Side-chain swaps in a nanobody against a MoaD/ThiS family protein

The starting design is a 117-residue nanobody that sits across the strands and neighbouring loops of its target, a MoaD/ThiS family protein from Actinomycetes. All structures and binding outcomes here are computed predictions, not measurements.

Target sequence: MPHLIVPGSWHNVTSGKVRSELPAANLRELLDTFVRSHPEAGYRLYSPAGELLPYHLFLVDGEQVPRTTPADDVELAPGSRVEIIAPLAGG

Starting nanobody: QLQLVESGGGLVQAGGSLRLSCTASGSVDSMGWFRQGPGKEREFVAYINLEVDSIYYADSVKGRFTISRDNAKNTLYLQMNSLKSEDTAVYYCAADPARSDSAGMVWGKGTRVTVSS

Structure prediction before any mutation:
Amino acid sequence: MPHLIVPGSWHNVTSGKVRSELPAANLRELLDTFVRSHPEAGYRLYSPAGELLPYHLFLVDGEQVPRTTPADDVELAPGSRVEIIAPLAGG
Amino acid sequence: QLQLVESGGGLVQAGGSLRLSCTASGSVDSMGWFRQGPGKEREFVAYINLEVDSIYYADSVKGRFTISRDNAKNTLYLQMNSLKSEDTAVYYCAADPARSDSAGMVWGKGTRVTVSS
């Protein structure tokens, strides 16, 4: 299963869980699966309309995902490591 | 309120080295370096997550730059070797404050690095 690492500043919306292993075939599915387990993290990831906020950096297997690539199009392998970096206060 | 103060910027010849420092006024869970070159958008350089002991580098700096931290001084370092003209930028330190409810990182004011040919 892919691994998700969330920002340390998200402790209050993740119950202190920094690292998760979640079933997902792509980045969007990974984030959706994560939010189902941690609904309050949804406000850090998605607009009220359900669109992924543009403020985050996503690192997949050490490579930065281009901002213009839809999260649905970012494929994940069974050992993929995904880290979220939230440099800006987006909401 | 967490404050970050960068230092160590300056003028250096291509092929040279420079060490940047960033001192935090309080506890942090992660820290990183970003840069903005002339006419470019701010870009990721290096990042350390102190909670999971992870370190990442942008592809453009791998093998040349090293991030490290002195916990006693609450200071993040960026050792920059084999500098190129494209490394010219304002370098910003950023951090996630410990126990923060903030959605984003706190930023320093930056330190200028100029690499001459």

Numbering is sequential along each chain, and residues are the nanobody's unless marked as the target's. Asn49, Ser54 and Tyr56 hydrogen-bond to target Glu83, while Phe34, Tyr47 and Val52 cover nonpolar strand residues. Met105 and Trp107 hold the target loop around Pro87. This sequence is the first working design, and swaps are carried forward only when a variant outranks it.

The first round pairs Asp96Gly with Gly104Tyr and scores below the working design. Asp96 originally grazes target Pro7 to Ser9, and Gly104 skims target Ala86 to Ala89. The variant has no reliable placement, perhaps because a ring cannot fit where glycine lies against the loop.

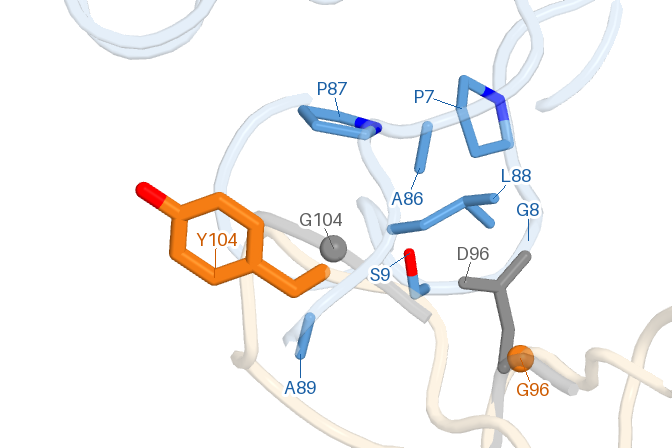
Asp96Gly and Gly104Tyr near target Pro7 to Ser9 and Ala86 to Ala89, with old side chains gray, new ones orange and target residues blue. In every panel, a dashed line is a polar contact in that particular model; some don't hold up in repeat predictions, and the text doesn't count them.

With Glu51Asp and Gly104Gln, predicted binding is far weaker. Glu51 hydrogen-bonds to target His11 and rests against target Val18. The shorter aspartate may not reach, and glutamine may crowd the target loop, but the new complex is too uncertain to tell.

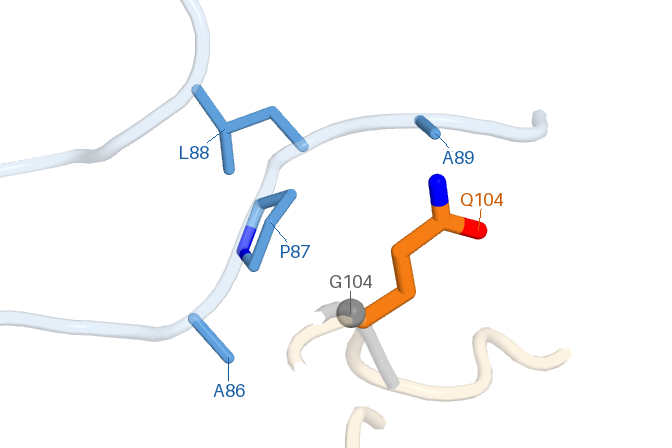
Gly104Gln beside target Ala86 to Ala89.

Ser54Ile with Asp101Arg ranks far lower. Isoleucine lacks the hydroxyl that bonds to target Glu83, and arginine puts a positive charge near target Arg44, which Asp101 lightly contacts. Either could explain why no dependable binding mode emerges.

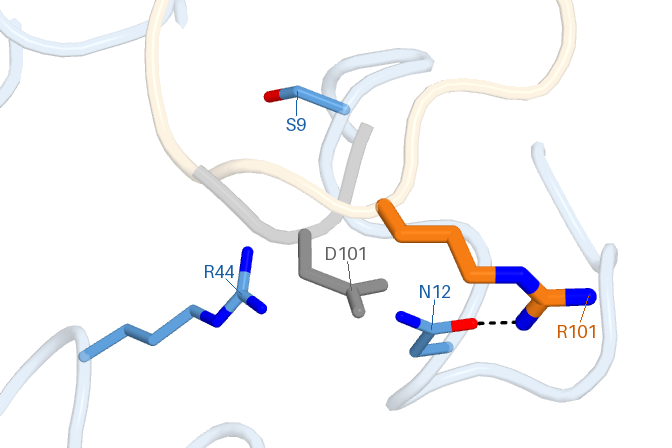
Asp101Arg near target Ser9, Asn12 and Arg44.

Ala103Trp and Met105Leu together are expected to hurt greatly. Ala103 fits against target Ala89, and the Met105 backbone pairs with that of target Ala86 and Pro87. The variant's position is unresolved; tryptophan may be too bulky for so close an approach.

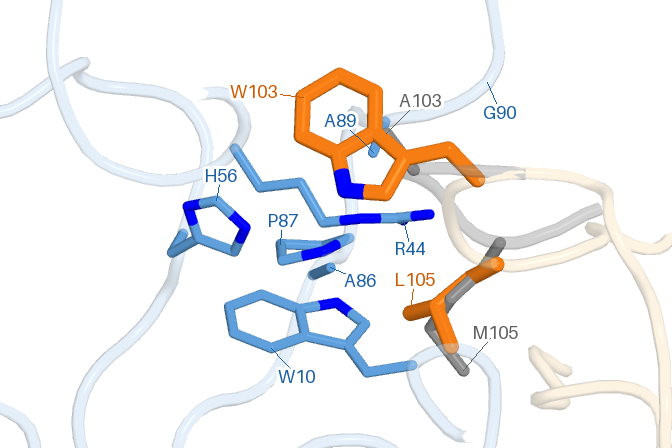
Ala103Trp and Met105Leu with target Arg44, Ala86, Pro87 and Ala89.

The next round, Asp29Arg plus Val52Asp, scores far below the working design. Asp29 only brushes the target, whereas Val52 lies against target Ile5. Burying a carboxylate there would plausibly be costly, though no trustworthy structure confirms it.

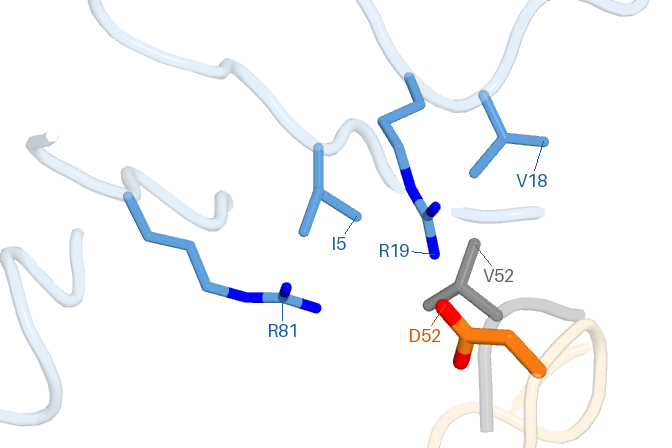
Val52Asp, laid onto the earlier design's pose, near target Ile5, Val18, Arg19 and Arg81.

Ser30Ala with Glu51Leu ranks higher, and both swaps enter the working design. Position 30 has no lasting target contact before or after. Leu51 gives up the hydrogen bond to target His11 but stays against target Val18, a nonpolar neighbour that may suit it better than it suits an acid. Elsewhere, Asp101 settles against target Asn12, and Ser102 gains a backbone-to-backbone bond with target Ser9. Neither swap can be credited alone.

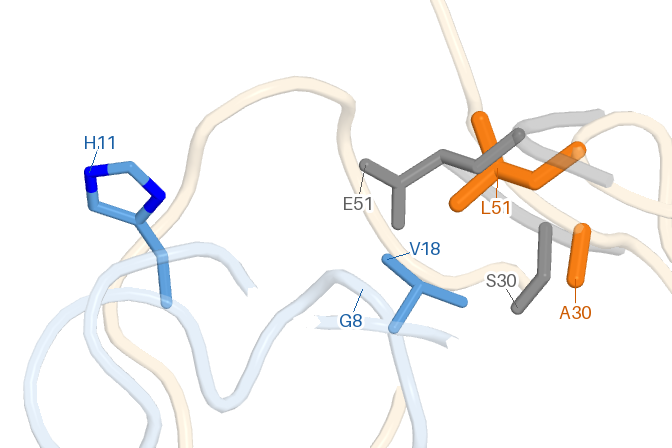
Glu51Leu and Ser30Ala, with target Gly8, His11 and Val18.

Predicted binding weakens with Ile55Thr and Asp101Pro. Neither residue at 55 steadily engages the target. Proline leans on target His11 and Asn12 but forfeits the aspartate's hydrogen bond to target Asn12 and salt bridge to target Arg44, probably a poor exchange.

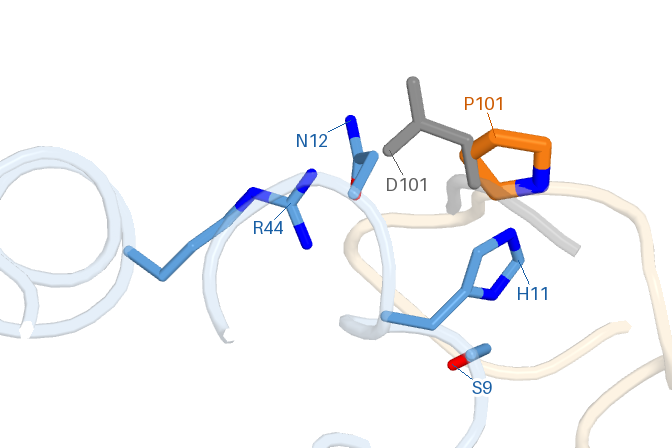
Asp101Pro near target Ser9, His11, Asn12 and Arg44.

Combining Ser54Phe and Met105Arg drops the ranking sharply. Phenylalanine cannot replace serine's bond to target Glu83, and arginine brings charge to a nonpolar contact with target Pro87. Both are plausible costs, although the variant cannot be placed with confidence.

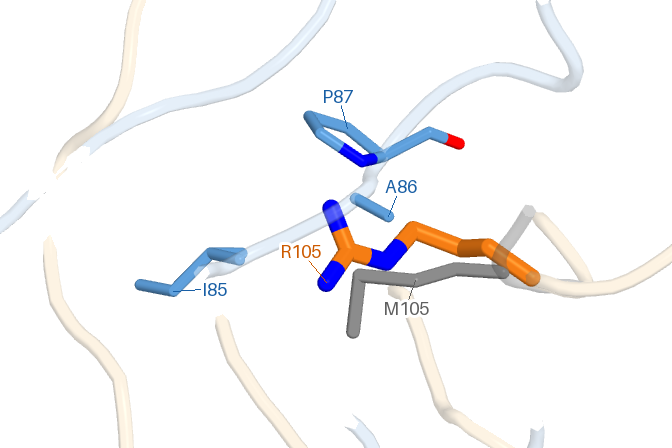
Met105Arg, laid onto the earlier design's pose, beside target Ile85, Ala86 and Pro87.

Val52Tyr with Gly104Ile scores far below the working design. Val52 nestles against target Ile5 and Arg19, and Gly104 skirts the target loop around Pro87. Both replacements add bulk, so crowding may be why no clear arrangement is found.

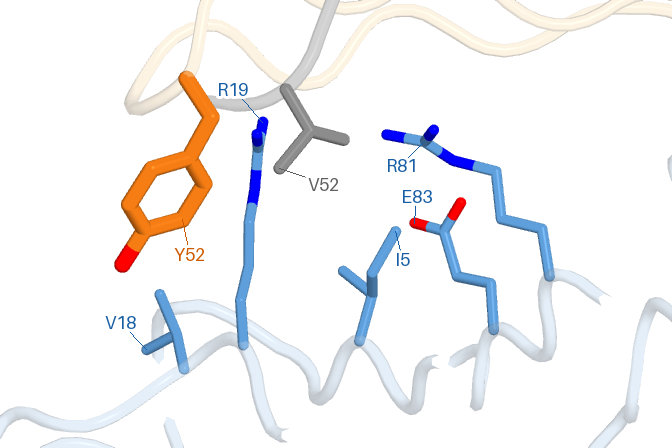
Val52Tyr among target Ile5, Val18, Arg19, Arg81 and Glu83.

Ala103Leu and Met105Ile make predicted binding much weaker. The new contacts are uncertain. Leucine may overfill alanine's place against target Arg44 and Ala89, while isoleucine, branched close to the backbone, may disturb the pairing with target Ala86 and Pro87.

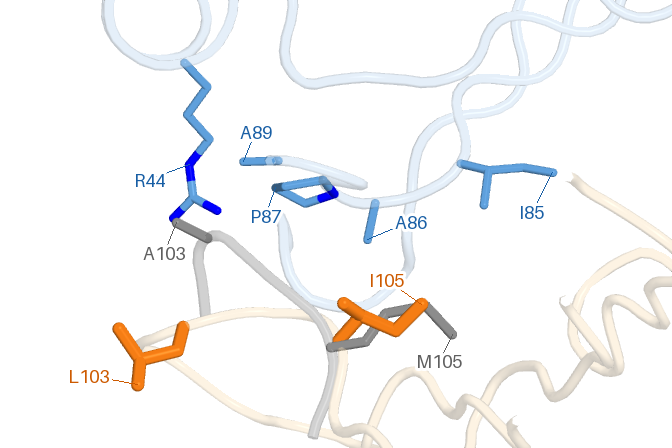
Ala103Leu and Met105Ile with target Arg44, Ala86, Pro87 and Ala89.

A round of Asn49Tyr and Val52Gln ranks far lower. Tyrosine probably cannot reproduce the compact asparagine's bond to target Glu83, and glutamine puts a longer, polar group where valine meets target Ile5. No reliable complex is available to check either idea.

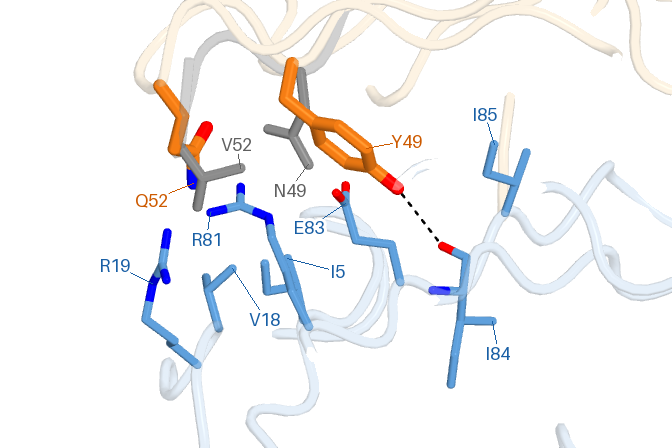
Asn49Tyr and Val52Gln near target Ile5, Arg19, Glu83 and Ile85.

Leu51Glu with Met105Leu is expected to hurt substantially. The restored glutamate only grazes target Gly8 and Val18. Leu105 lies against target Ile85 and Ala86, keeping the backbone bond to target Pro87 but losing the one to Ala86. Phe34 also leaves target Pro87, and Ser54 releases target Glu83. New contacts, including Tyr56 with target Arg81, apparently do not compensate.

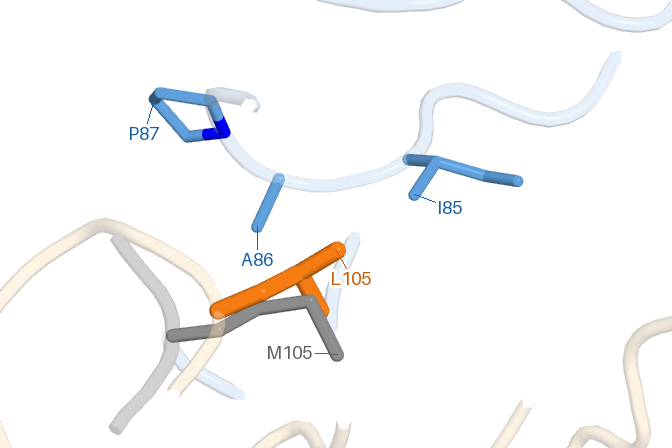
Met105Leu beside target Ile85, Ala86 and Pro87.

Ile55Thr paired with Met105Leu scores far below the working design. Position 55 still has no stable target partner. Leu105 rests on target Ala86 without methionine's backbone bonds, and both it and Phe34 lose target Pro87. The Asp101 bond to target Asn12 and the Ser102 backbone pairing with target Ser9 also go, suggesting that this nanobody loop shifts.

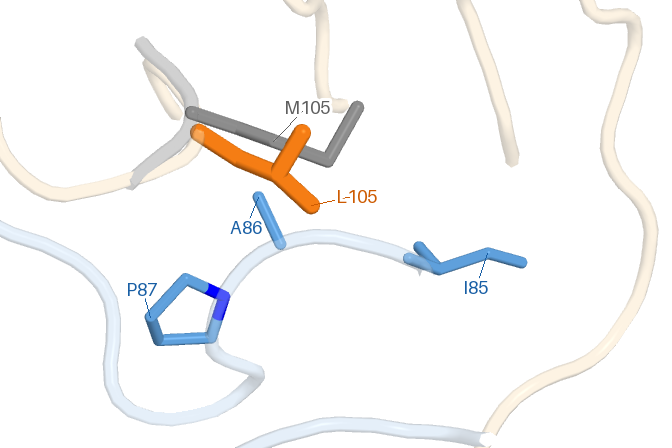
Met105Leu with target Ile85 to Pro87.

Leu50Trp with Met105Leu strengthens predicted binding, and both are carried forward. Here Leu105 preserves methionine's backbone bonds to target Ala86 and Pro87, and its fit against the proline. Val52 gains a backbone bond to target Arg81, Asp96 bonds to target Gly8, and Pro97 meets target Ser9, although Asp101 loses its bond to target Asn12 and Trp107 leaves target Leu88. Neither residue at 50 steadily touches the target, so direct contacts do not explain why leucine fares differently in this pairing.

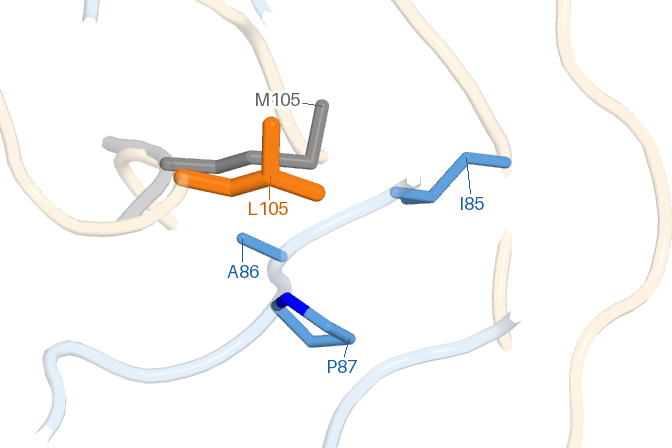
Met105Leu alongside target Ile85, Ala86 and Pro87.

Tyr56Phe and Gly104Ser rank far lower. Phenylalanine keeps the ring that covers target Leu59 and Gly62 but lacks the hydroxyl for bonding to target Arg81 and Glu83. Even serine may be too large at 104, though the variant's placement is too doubtful to show this.

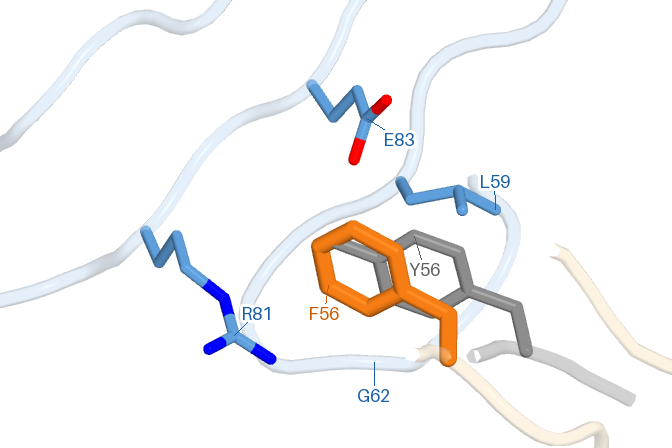
Tyr56Phe near target Leu59, Gly62, Arg81 and Glu83.

Val28Thr with Ser100Thr scores above the working design and replaces it. Position 28 makes no persistent target contact, and Thr100 brushes target Ser9 just as serine does. The contacts do not explain the gain.

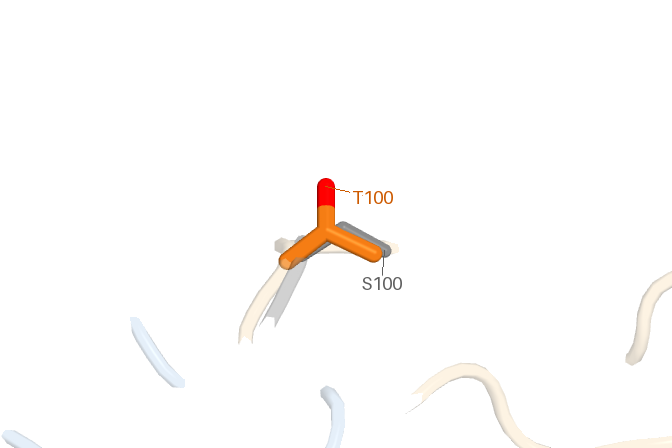
Ser100Thr, with no target residue close enough to be drawn.

Leu51Phe plus Gly104Met is expected to hurt severely. Phenylalanine enlarges the side chain facing target Val18, and methionine adds a long one beside the target loop around Pro87. No convincing complex results, which is consistent with crowding at either site.

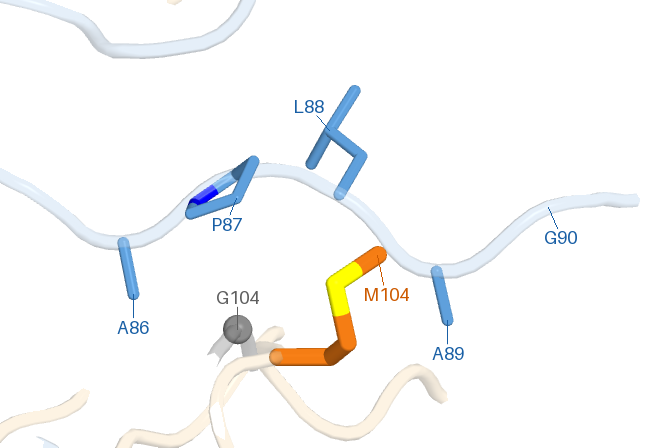
Gly104Met beside target Ala86 to Gly90.

With Val52Ala and Tyr56Ala, predicted binding is weaker. Ala52 retains target Ile5 and the backbone bond to target Arg81 but loses target Arg19, which now bonds to the Leu51 backbone. Ala56 reaches only target Leu59, giving up tyrosine's hydrogen bonds and broader coverage. The smaller residues seem to fit while contributing less.

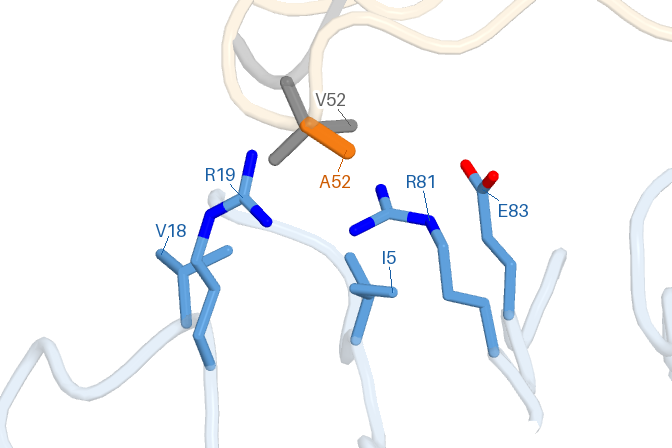
Val52Ala among target Ile5, Val18, Arg19, Arg81 and Glu83.

The best design overall carries Val28Thr, Ser30Ala, Leu50Trp, Glu51Leu, Ser100Thr and Met105Leu. It ranks far above the start, and its interface is predicted with confidence.

Final nanobody: QLQLVESGGGLVQAGGSLRLSCTASGSTDAMGWFRQGPGKEREFVAYINWLVDSIYYADSVKGRFTISRDNAKNTLYLQMNSLKSEDTAVYYCAADPARTDSAGLVWGKGTRVTVSS

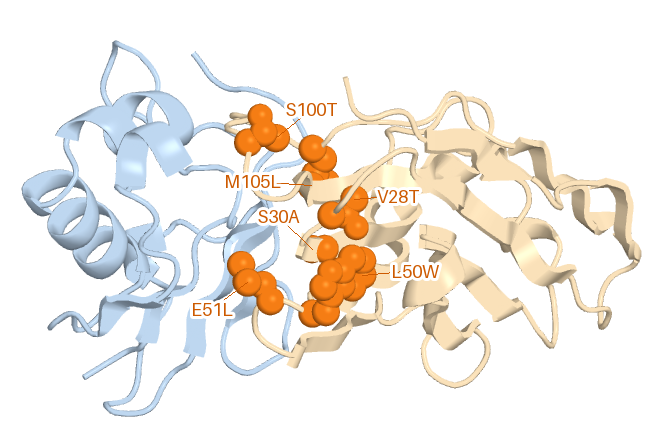
The whole final complex, with the target pale blue, the nanobody pale orange and side chains that differ from the start as orange spheres.

Because the swaps come in pairs, preferences at single positions are inferences. Along the target's strands, the predictions favor hydrogen-bonding Asn49, Ser54 and Tyr56 around target Glu83, with moderately sized nonpolar Leu51 and Val52 against target Val18 and Ile5. Around target Pro87, the favored design keeps aromatic Phe34 and Trp107, tiny Ala103 and Gly104, and a nonpolar residue at 105 whose backbone stays paired with the target's; leucine fully achieves that only alongside Trp50. Acidic Asp101 complements target Arg44, and Asp96 bonds to target Gly8 and Ser9. The predictions disfavor variants that add bulk at 103 or 104, put polar or large residues at 52, introduce positive charge at 101 or 105, or remove the hydrogen bonds to target Glu83.